# Nanobody design against an archaeal LysR-type helix-turn-helix protein

The target was an HTH lysR-type domain-containing protein from Archaea.

Target sequence: MAKLVPRFKIWLENENGEYIIGAGAARILEAIEETNSLKEASKKLGISYKHAWSLIKRAEKAYEIRIVDTRRGGVEKGRTYITSEGRRLLRIFNELQKAVEETVEKKMEELV

Starting nanobody, numbered sequentially along the chain: EVQLVESGGGLVQAGGSLRLSCVASGIDVEFDELAWYRQPPGNERDWVATIFLKSIDYADSVKGRFTVSRDNAKNTLYLQMNSLEPEDTATYYCWDQDNDIWGQGTLVTVSS

Co-folded model of the target and the binder:
């Protein structure tokens, strides 16, 4: 009999049901925090710069915050820093992901 | 076991239209974050559009000419391409960002 392995997915929306952030955008923000560069973050994650930028801009528009600051020379060439509001959003997502994961694991153990 | 299969590519004259399909198995197109990318001959893959739930984003180069849609009953993602230009010549891929799975691609050639 095959083993059951639960899977789940979370994302956050604003109160109008507009998508803010999911796992993909969270990984991009983590990579920006590590590299201070959207270009290097997108290369690390195997996603195009334009695609990563669109995910960030969607989150900024939907949540009405500034998530990244771009330094001199435009978004494609300047360094990119995560803002304090961006770090807070990332923390919220990561803590929620962890809580759900732990709950799913515990409940699965109880049911089998 | 996740599999994406693109179809609908071909040769079309400039100004023409083409509809690409991406049939999915092992996932539910309704709930995954999906994207269209294209790779022009001799160039890197370039982002075209992303769809997640009700949210659709397009690259600036295709806005107003390309439309993404999906049919949940057929588990299929579509790309309607209108007003095609020779620079739209590329191999088009669908990508499941959640599973990091790419299709094999379908070639679109736009002749002048």
């Amino acid at each position: 009999m095959a083993k059951l392995v639960p899977r789940f997915k979370i994302w956050l929306e604003n109160e109008n049901g507009e998508y803010i952030i999911g796992a993909g955008a969270a990984r991009i923000l983590e990579a920006i925090e590590e590299t201070n560069s959207l270009k290097e973050a997108s290369k690390k994650l195997g996603i195009s710069y334009k695609h990563a930028w669109s995910l960030i801009k969607r989150a900024e528009k939907a949540y009405e915050i500034r998530i990244v600051d771009t330094r001199r020379g435009g978004v494609e060439k300047g360094r990119t820093y995560i803002t304090s509001e961006g770090r807070r959003l990332l923390r919220i997502f990561n803590e929620l992901q962890k809580a759900v994961e732990e709950t799913v694991e515990k409940k699965m153990e109880e049911l089998v | 076991e996740v599999q994406l299969v693109e179809s609908g590519g071909g040769l079309v004259q400039a100004g023409g239209s083409l509809r690409l399909s991406c049939v999915a198995s092992g996932i539910d197109v309704e709930f995954d974050e999906l994207a269209w990318y294209r790779q022009p001959p001799g160039n890197e893959r370039d982002w075209v559009a992303t769809i997640f739930l009700k949210s659709i984003d397009y690259a600036d180069s295709v806005k107003g000419r390309f439309t993404v849609s999906r049919d949940n009953a057929k588990n299929t993602l579509y790309l309607q391409m209108n007003s095609l230009e020779p620079e739209d010549t590329a191999t088009y891929y669908c990508w499941d960002q959640d599973n990091d799975i790419w299709g094999q691609g379908t070639l679109v050639t736009v002749s002048s």

Every structure and binding outcome described here was predicted by computation, and none was measured.

## CDR3 and the target's K9 and H51

Round 1 introduced D98F in CDR3, and the predicted effect was negative. The binder's D98 had lain against the target's K9 and formed a salt bridge with it. Phenylalanine cannot pair with a lysine's charge, which may have mattered in this background, although the variant could not be placed reliably on the target. The starting design remained the current lead.

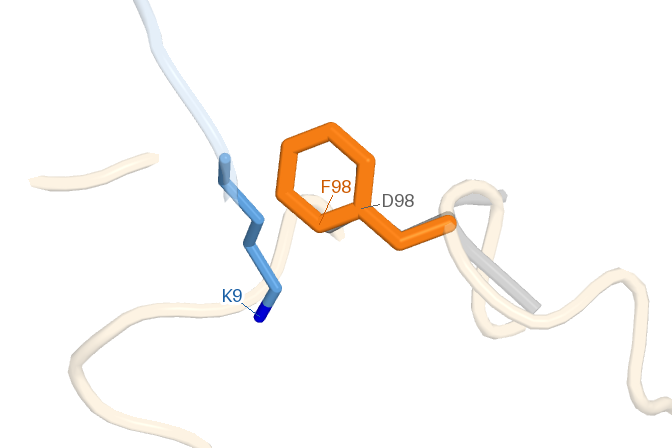
The D98F edit near the target's K9, with the old side chain in gray, the new one in orange and target residues in blue. Here and below, any dashes link polar atoms that lie close in one sampled model; some don't hold up in repeat predictions, and the text doesn't count them.

Round 2 combined E33L/T50Y/W95N and gave a poorer predicted binder. The binder's E33 and T50 had made hydrogen bonds to the target's Y19 and H51, respectively, while its W95 had rested on the target's I47 and H51. The edits removed a carboxylate, enlarged a small polar residue and shrank a broad aromatic one. No dependable model of the complex emerged to separate their effects.

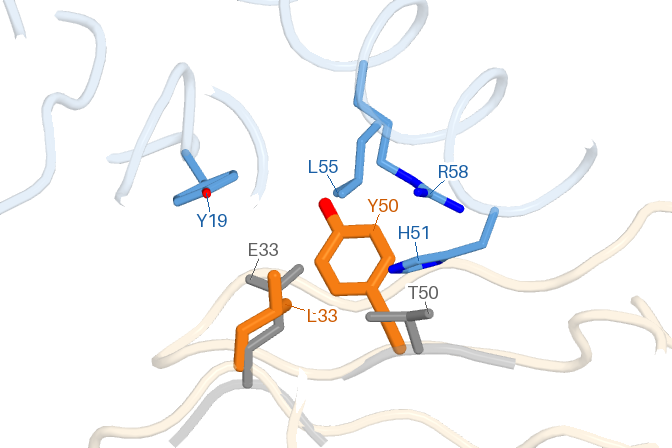
T50Y and E33L with the target's Y19, H51, L55 and R58.

In round 3, Q97M was predicted to improve binding greatly. The binder's Q97 had made a hydrogen bond to the target's H51, whereas methionine packed against that residue. The binder's S55 also came into contact with the target's Y19. A flexible, nonpolar side chain probably suited this spot better than an amide, which is costlier to remove from water. The Q97M variant became the current lead.

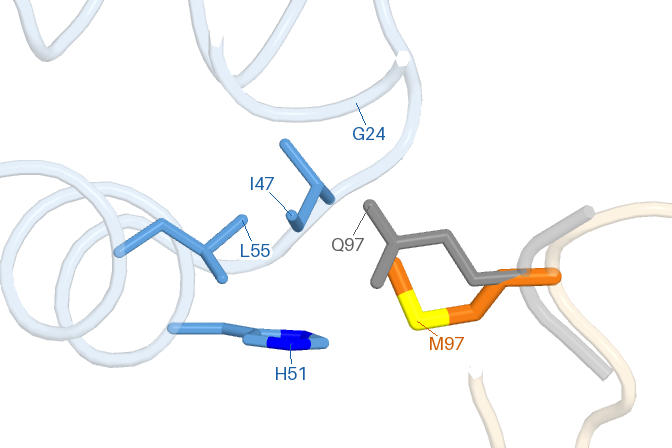
Q97M among the target's G24, I47, H51 and L55.

Round 4 changed the same position with M97D, and the predicted effect was strongly negative. The methionine that had lain on the target's H51 gave way to a short, charged residue, and the binding arrangement became uncertain. This supported the inference that the position favored nonpolar reach, and methionine was retained.

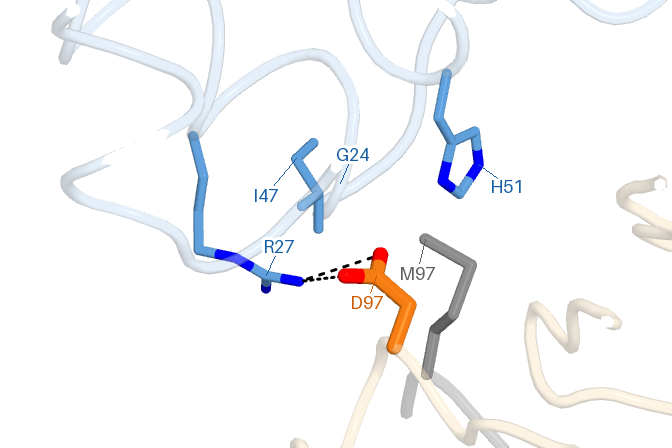
M97D near the target's G24, R27, I47 and H51.

## CDR2, its neighboring loops and the target's Y19 and R58

Round 5 tested S55N/D98F/D100M, which was predicted to impair binding. The binder's N55 preserved serine's contact with the target's Y19 and hydrogen bond to R58, and added packing against R58. The binder's F98 traded its salt bridge for contact with the target's K9 and A23 and a backbone hydrogen bond to R27. At binder position 100, previously without a stable partner, methionine reached the target's L45.

The target's K9 gained a salt bridge from the binder's D32 but lost contact with its F52. These largely plausible contacts did not explain the decline, and the edits were dropped.

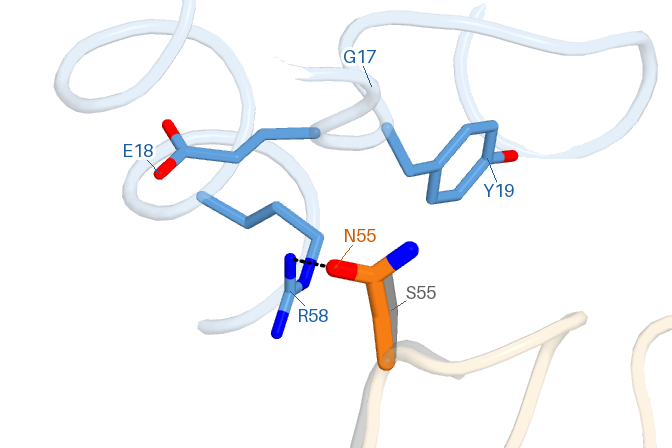
S55N beside the target's G17, E18, Y19 and R58.

The E33I/T50N/D57L variant of round 6 was a much poorer predicted binder. In the current lead, the binder's E33 only grazed the target, but its T50 packed against and hydrogen-bonded to the target's H51, and its D57 paired with the target's R58. Leucine cannot sustain that salt bridge, and asparagine lacks threonine's methyl group. Either change could have contributed, but there was no trustworthy model of the complex to consult.

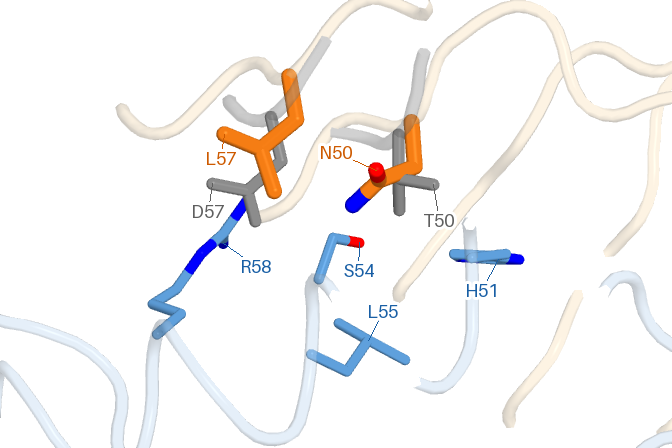
T50N and D57L with the target's H51, S54, L55 and R58.

Round 7 brought V29I/L53P/S55N, and the predicted effect was positive. Binder position 29 had no lasting target contact before or after. The binder's P53 kept leucine's contact with the target's W11 and added Y19, consistent with proline's tendency to stack on aromatic rings. The binder's N55 hydrogen-bonded to the backbone of the target's Y19, and both packed against and hydrogen-bonded to R58.

Meanwhile, the binder's F52 moved from the target's K9 and W11 toward L55 and R58, and the binder's F31 settled on the target's W11. CDR2 may have become better seated, though no single edit could be credited. All three were carried into the current lead.

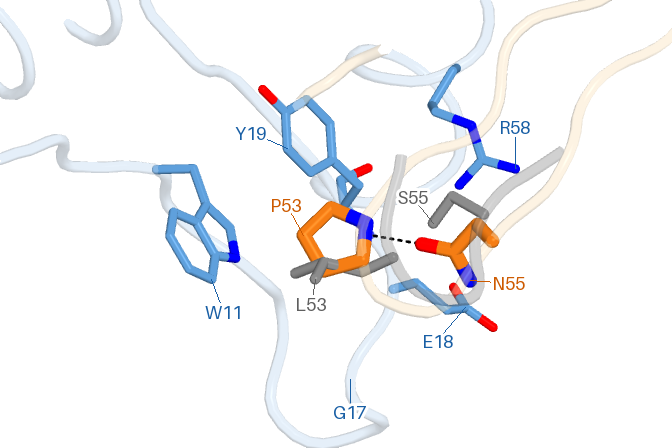
S55N and L53P with the target's W11, G17, E18, Y19 and R58.

## CDR1, CDR3 and the target's loop and helical surfaces

In round 8, A35L/W95H/D98F was predicted to impair binding severely. The binder's L35 pressed on the target's H51, which alanine had only brushed, and the binder's T50 lost its hydrogen bond to that histidine. The binder's H95 did not maintain tryptophan's contact with the target's I47. The binder's F98 again exchanged its salt bridge for contacts with the target's K9, A23 and R27. Although the binder's M97 spread onto the target's G24, I28 and I47, crowding at H51 and the smaller ring at binder position 95 may have outweighed those gains.

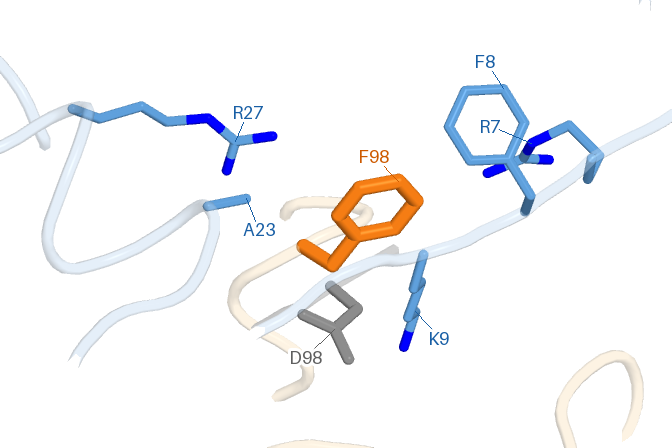
D98F with the target's R7, F8, K9, A23 and R27.

Round 9, F31D/K54R/D98F, yielded a better predicted binder. The binder's D31 stayed against the target's W11, and its R54 preserved lysine's salt bridge to the target's E13. The binder's F98 gave up its salt bridge and packed on the target's K9 and A23. The binder's D28 and E30 gained backbone hydrogen bonds with the target's K9, and its E33 packed against the target's Y19, which P53 no longer touched.

This variant became the current lead. D98F had been unfavorable alone and had appeared in two unfavorable combinations, so its value may have depended on context. One possibility was that a more acidic CDR1 took care of the target's K9, leaving phenylalanine free to cover nonpolar surface.

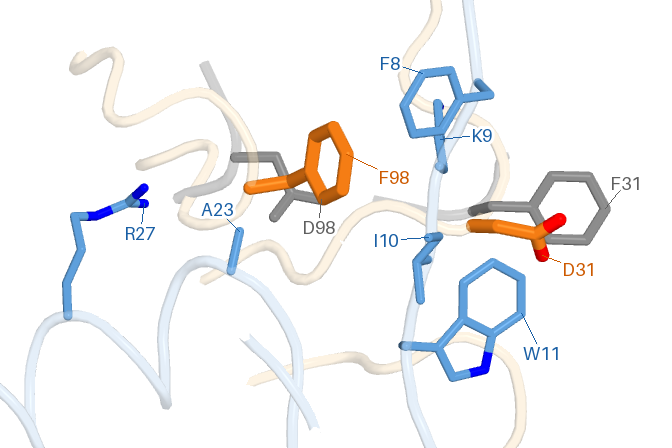
D98F and F31D with the target's F8, K9, I10, W11, A23 and R27.

With D32S/R54Q/M97L in round 10, the predicted effect was strongly negative. Binder position 32 went from a salt bridge with the target's K9 to a hydrogen bond, and the binder's Q54 scarcely reached the target's E13. The binder's L97 kept the contact with the target's H51 and the backbone hydrogen bond to R27, but lost methionine's contacts with G24 and L55. The backbone bonds from the binder's D28 and E30 to the target's K9 also disappeared. Lost charge pairing and the shorter reach of leucine were both plausible causes.

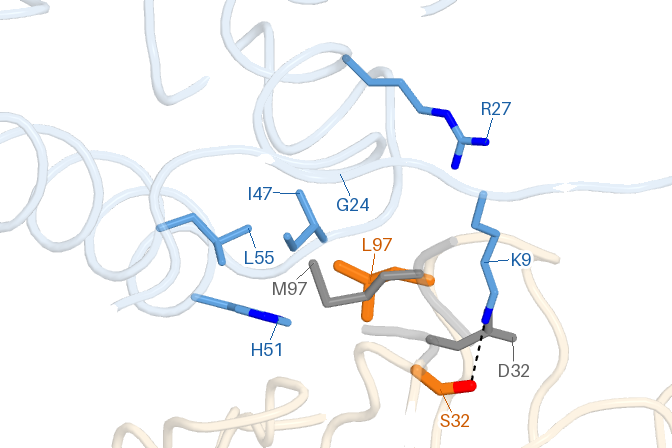
M97L and D32S with the target's K9, G24, R27, I47, H51 and L55.

Round 11 installed D31Y/P53M/D100W and produced a far poorer predicted binder. The binder's Y31 left the target's W11 for a backbone hydrogen bond with K9, while M53 stayed on W11. The binder's W100 kept aspartate's contact with the target's R27, extended to L45 and I47, and hydrogen-bonded to the L45 backbone. However, the binder's D28 and E30 lost their bonds to the target's K9, and its F52 shifted from the target's L55 to W11. Added contact at the edge apparently did not compensate for these rearrangements.

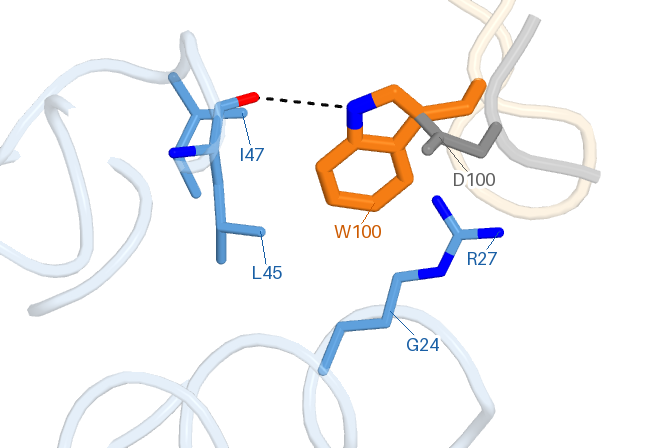
D100W beside the target's G24, R27, L45 and I47.

The single edit of round 12, A35Y, was predicted to impair binding markedly. Tyrosine packed against the target's H51, where alanine had made only marginal contact. Despite new contacts with the target's R7 and R58, the binder's D28, E33 and Y37 lost interactions with the target's K9, Y19 and I47, respectively. The space beside H51 was probably too tight to accept a large ring without displacing the binder, so alanine was kept.

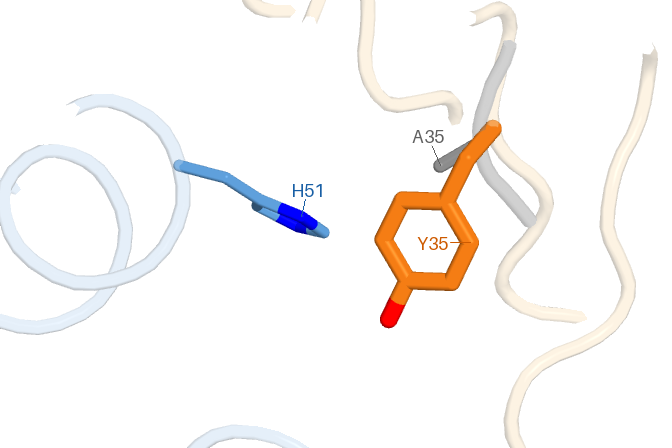
A35Y next to the target's H51.

Round 13 applied D28W/D31V/T50A, with a large negative predicted effect. The binder's W28 found no stable partner, and the backbone bonds from binder positions 28 and 30 to the target's K9 were lost. The binder's V31 still touched the target's W11. Its A50 lay against the target's H51 but had no hydroxyl to continue threonine's hydrogen bond. Contacts with the target's I47 and R27 were also lost. Removing acidic residues near a lysine and a polar partner from a histidine could each have contributed.

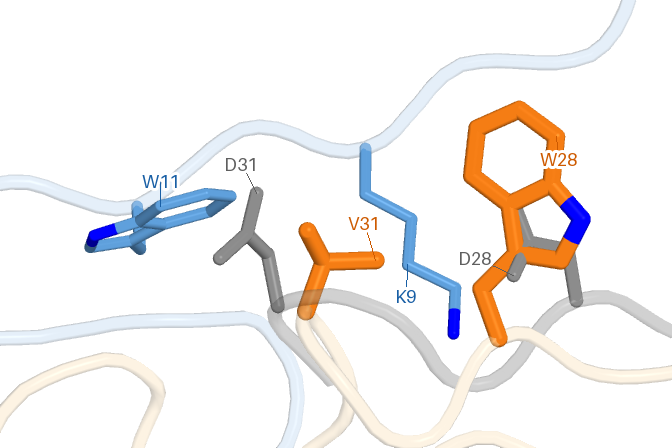
D31V and D28W near the target's K9 and W11.

## The aromatic patch at CDR2 and the space beside the target's H51

F52L/P53T/D57P, in round 14, made a much poorer predicted binder. The binder's F52 had spanned the target's Y19, L55 and R58, its P53 had rested on W11, and its D57 had paired with R58. The edits removed an aromatic ring and a charge and relocated a backbone-constraining proline. The complex could not be modelled with confidence, so their separate effects remained unknown.

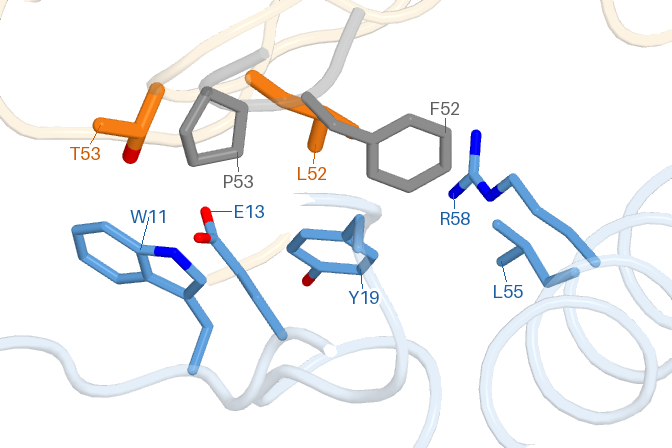
F52L and P53T with the target's W11, E13, Y19, L55 and R58.

In round 15, E33G/F52L/R54T was predicted to impair binding substantially, and no reliable arrangement was found. The binder's E33 had packed against and hydrogen-bonded to the target's Y19, which glycine has no side chain to do. Threonine could not replace the salt bridge from the binder's R54 to the target's E13. F52L was shared with the preceding round, making the lost ring a suspect without isolating it.

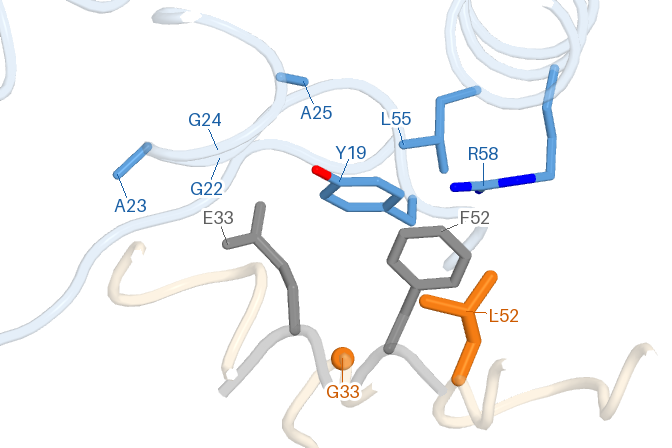
F52L and E33G with the target's Y19, G22, A23, G24, A25, L55 and R58.

For F52Q/P53M/F98E in round 16, the predicted effect was sharply negative. The binder's Q52 retained contact with the target's Y19 but not L55 or R58, while M53 covered the target's W11 and Y19. The binder's E98 lost phenylalanine's contact with the target's A23 and only skimmed K9, forming no salt bridge. The binder's D28, D31 and Y37 also lost interactions. Replacing both aromatic rings with polar groups probably left these surfaces less well covered.

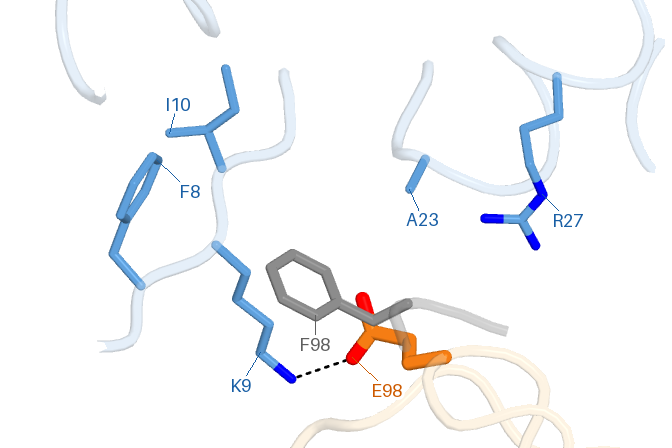
F98E with the target's F8, K9, I10, A23 and R27.

Round 17 made the edit A35P, giving a poorer predicted binder. Proline packed against the target's H51 more closely than alanine had, and CDR2 gained contacts with the target's G17, Y19 and R58. Yet the binder's D28 and E30 lost their bonds to the target's K9, and its E33 no longer packed on Y19. As with tyrosine, filling this space seemed to disturb CDR1, and proline may also have strained the backbone. The current lead was unchanged.

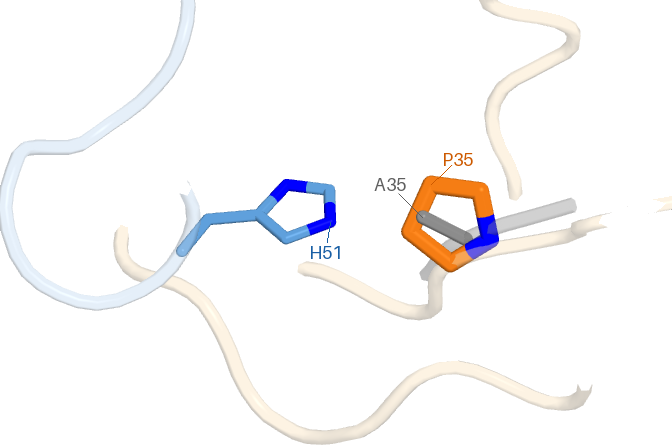
A35P next to the target's H51.

## What this target wants from a binder

The best design was that of round 9, which carried V29I/F31D/L53P/K54R/S55N/Q97M/D98F. It was a far better predicted binder than the starting nanobody, and its interface was modelled with confidence.

Final sequence: EVQLVESGGGLVQAGGSLRLSCVASGIDIEDDELAWYRQPPGNERDWVATIFPRNIDYADSVKGRFTVSRDNAKNTLYLQMNSLEPEDTATYYCWDMFNDIWGQGTLVTVSS

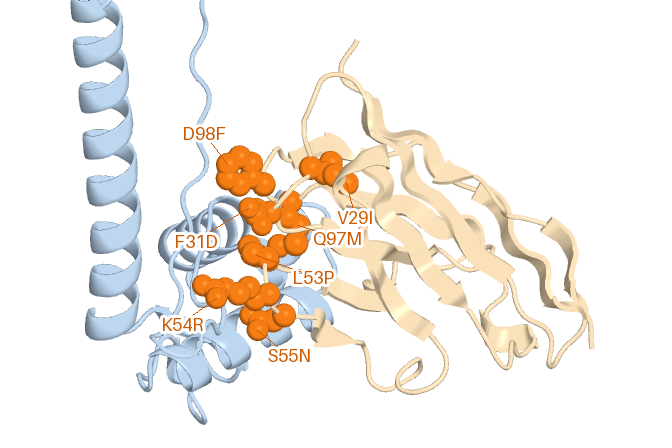
The whole final complex, with the target in pale blue, the binder in pale orange and side chains that differ from the start as orange spheres.

Around the target's H51, the predictions favored a close, largely nonpolar fit. The clearest gain came from the binder's M97, which in the final design reached the target's G24, H51 and L55. The binder's W95 covered the target's I47 and H51, its T50 and Y37 hydrogen-bonded to H51, and position 35 did best as a small alanine. The untested framework residues W47 and D46 supplied packing on the same helix and a salt bridge to the target's K50.

Elsewhere, the favored designs combined rings with complementary charges, though this evidence came mostly from combined edits. The binder's F52 and P53 covered the target's Y19, L55, R58 and W11, while N55 and E33 provided hydrogen bonds. The binder's D32, R54 and D57 paired with the target's K9, E13 and R58, respectively. The binder's F98 was favored only in a design that also had a more acidic CDR1 bonded to the target's K9.

The predictions argued against aspartate at binder position 97 and larger residues at 35. They also disfavored combinations that removed the rings at 52 or 95, the hydroxyl at 50 or the salt bridges at 32, 54 and 57. New local contacts were generally not worth pursuing when they came at the expense of the backbone hydrogen bonds between CDR1 and the target's K9.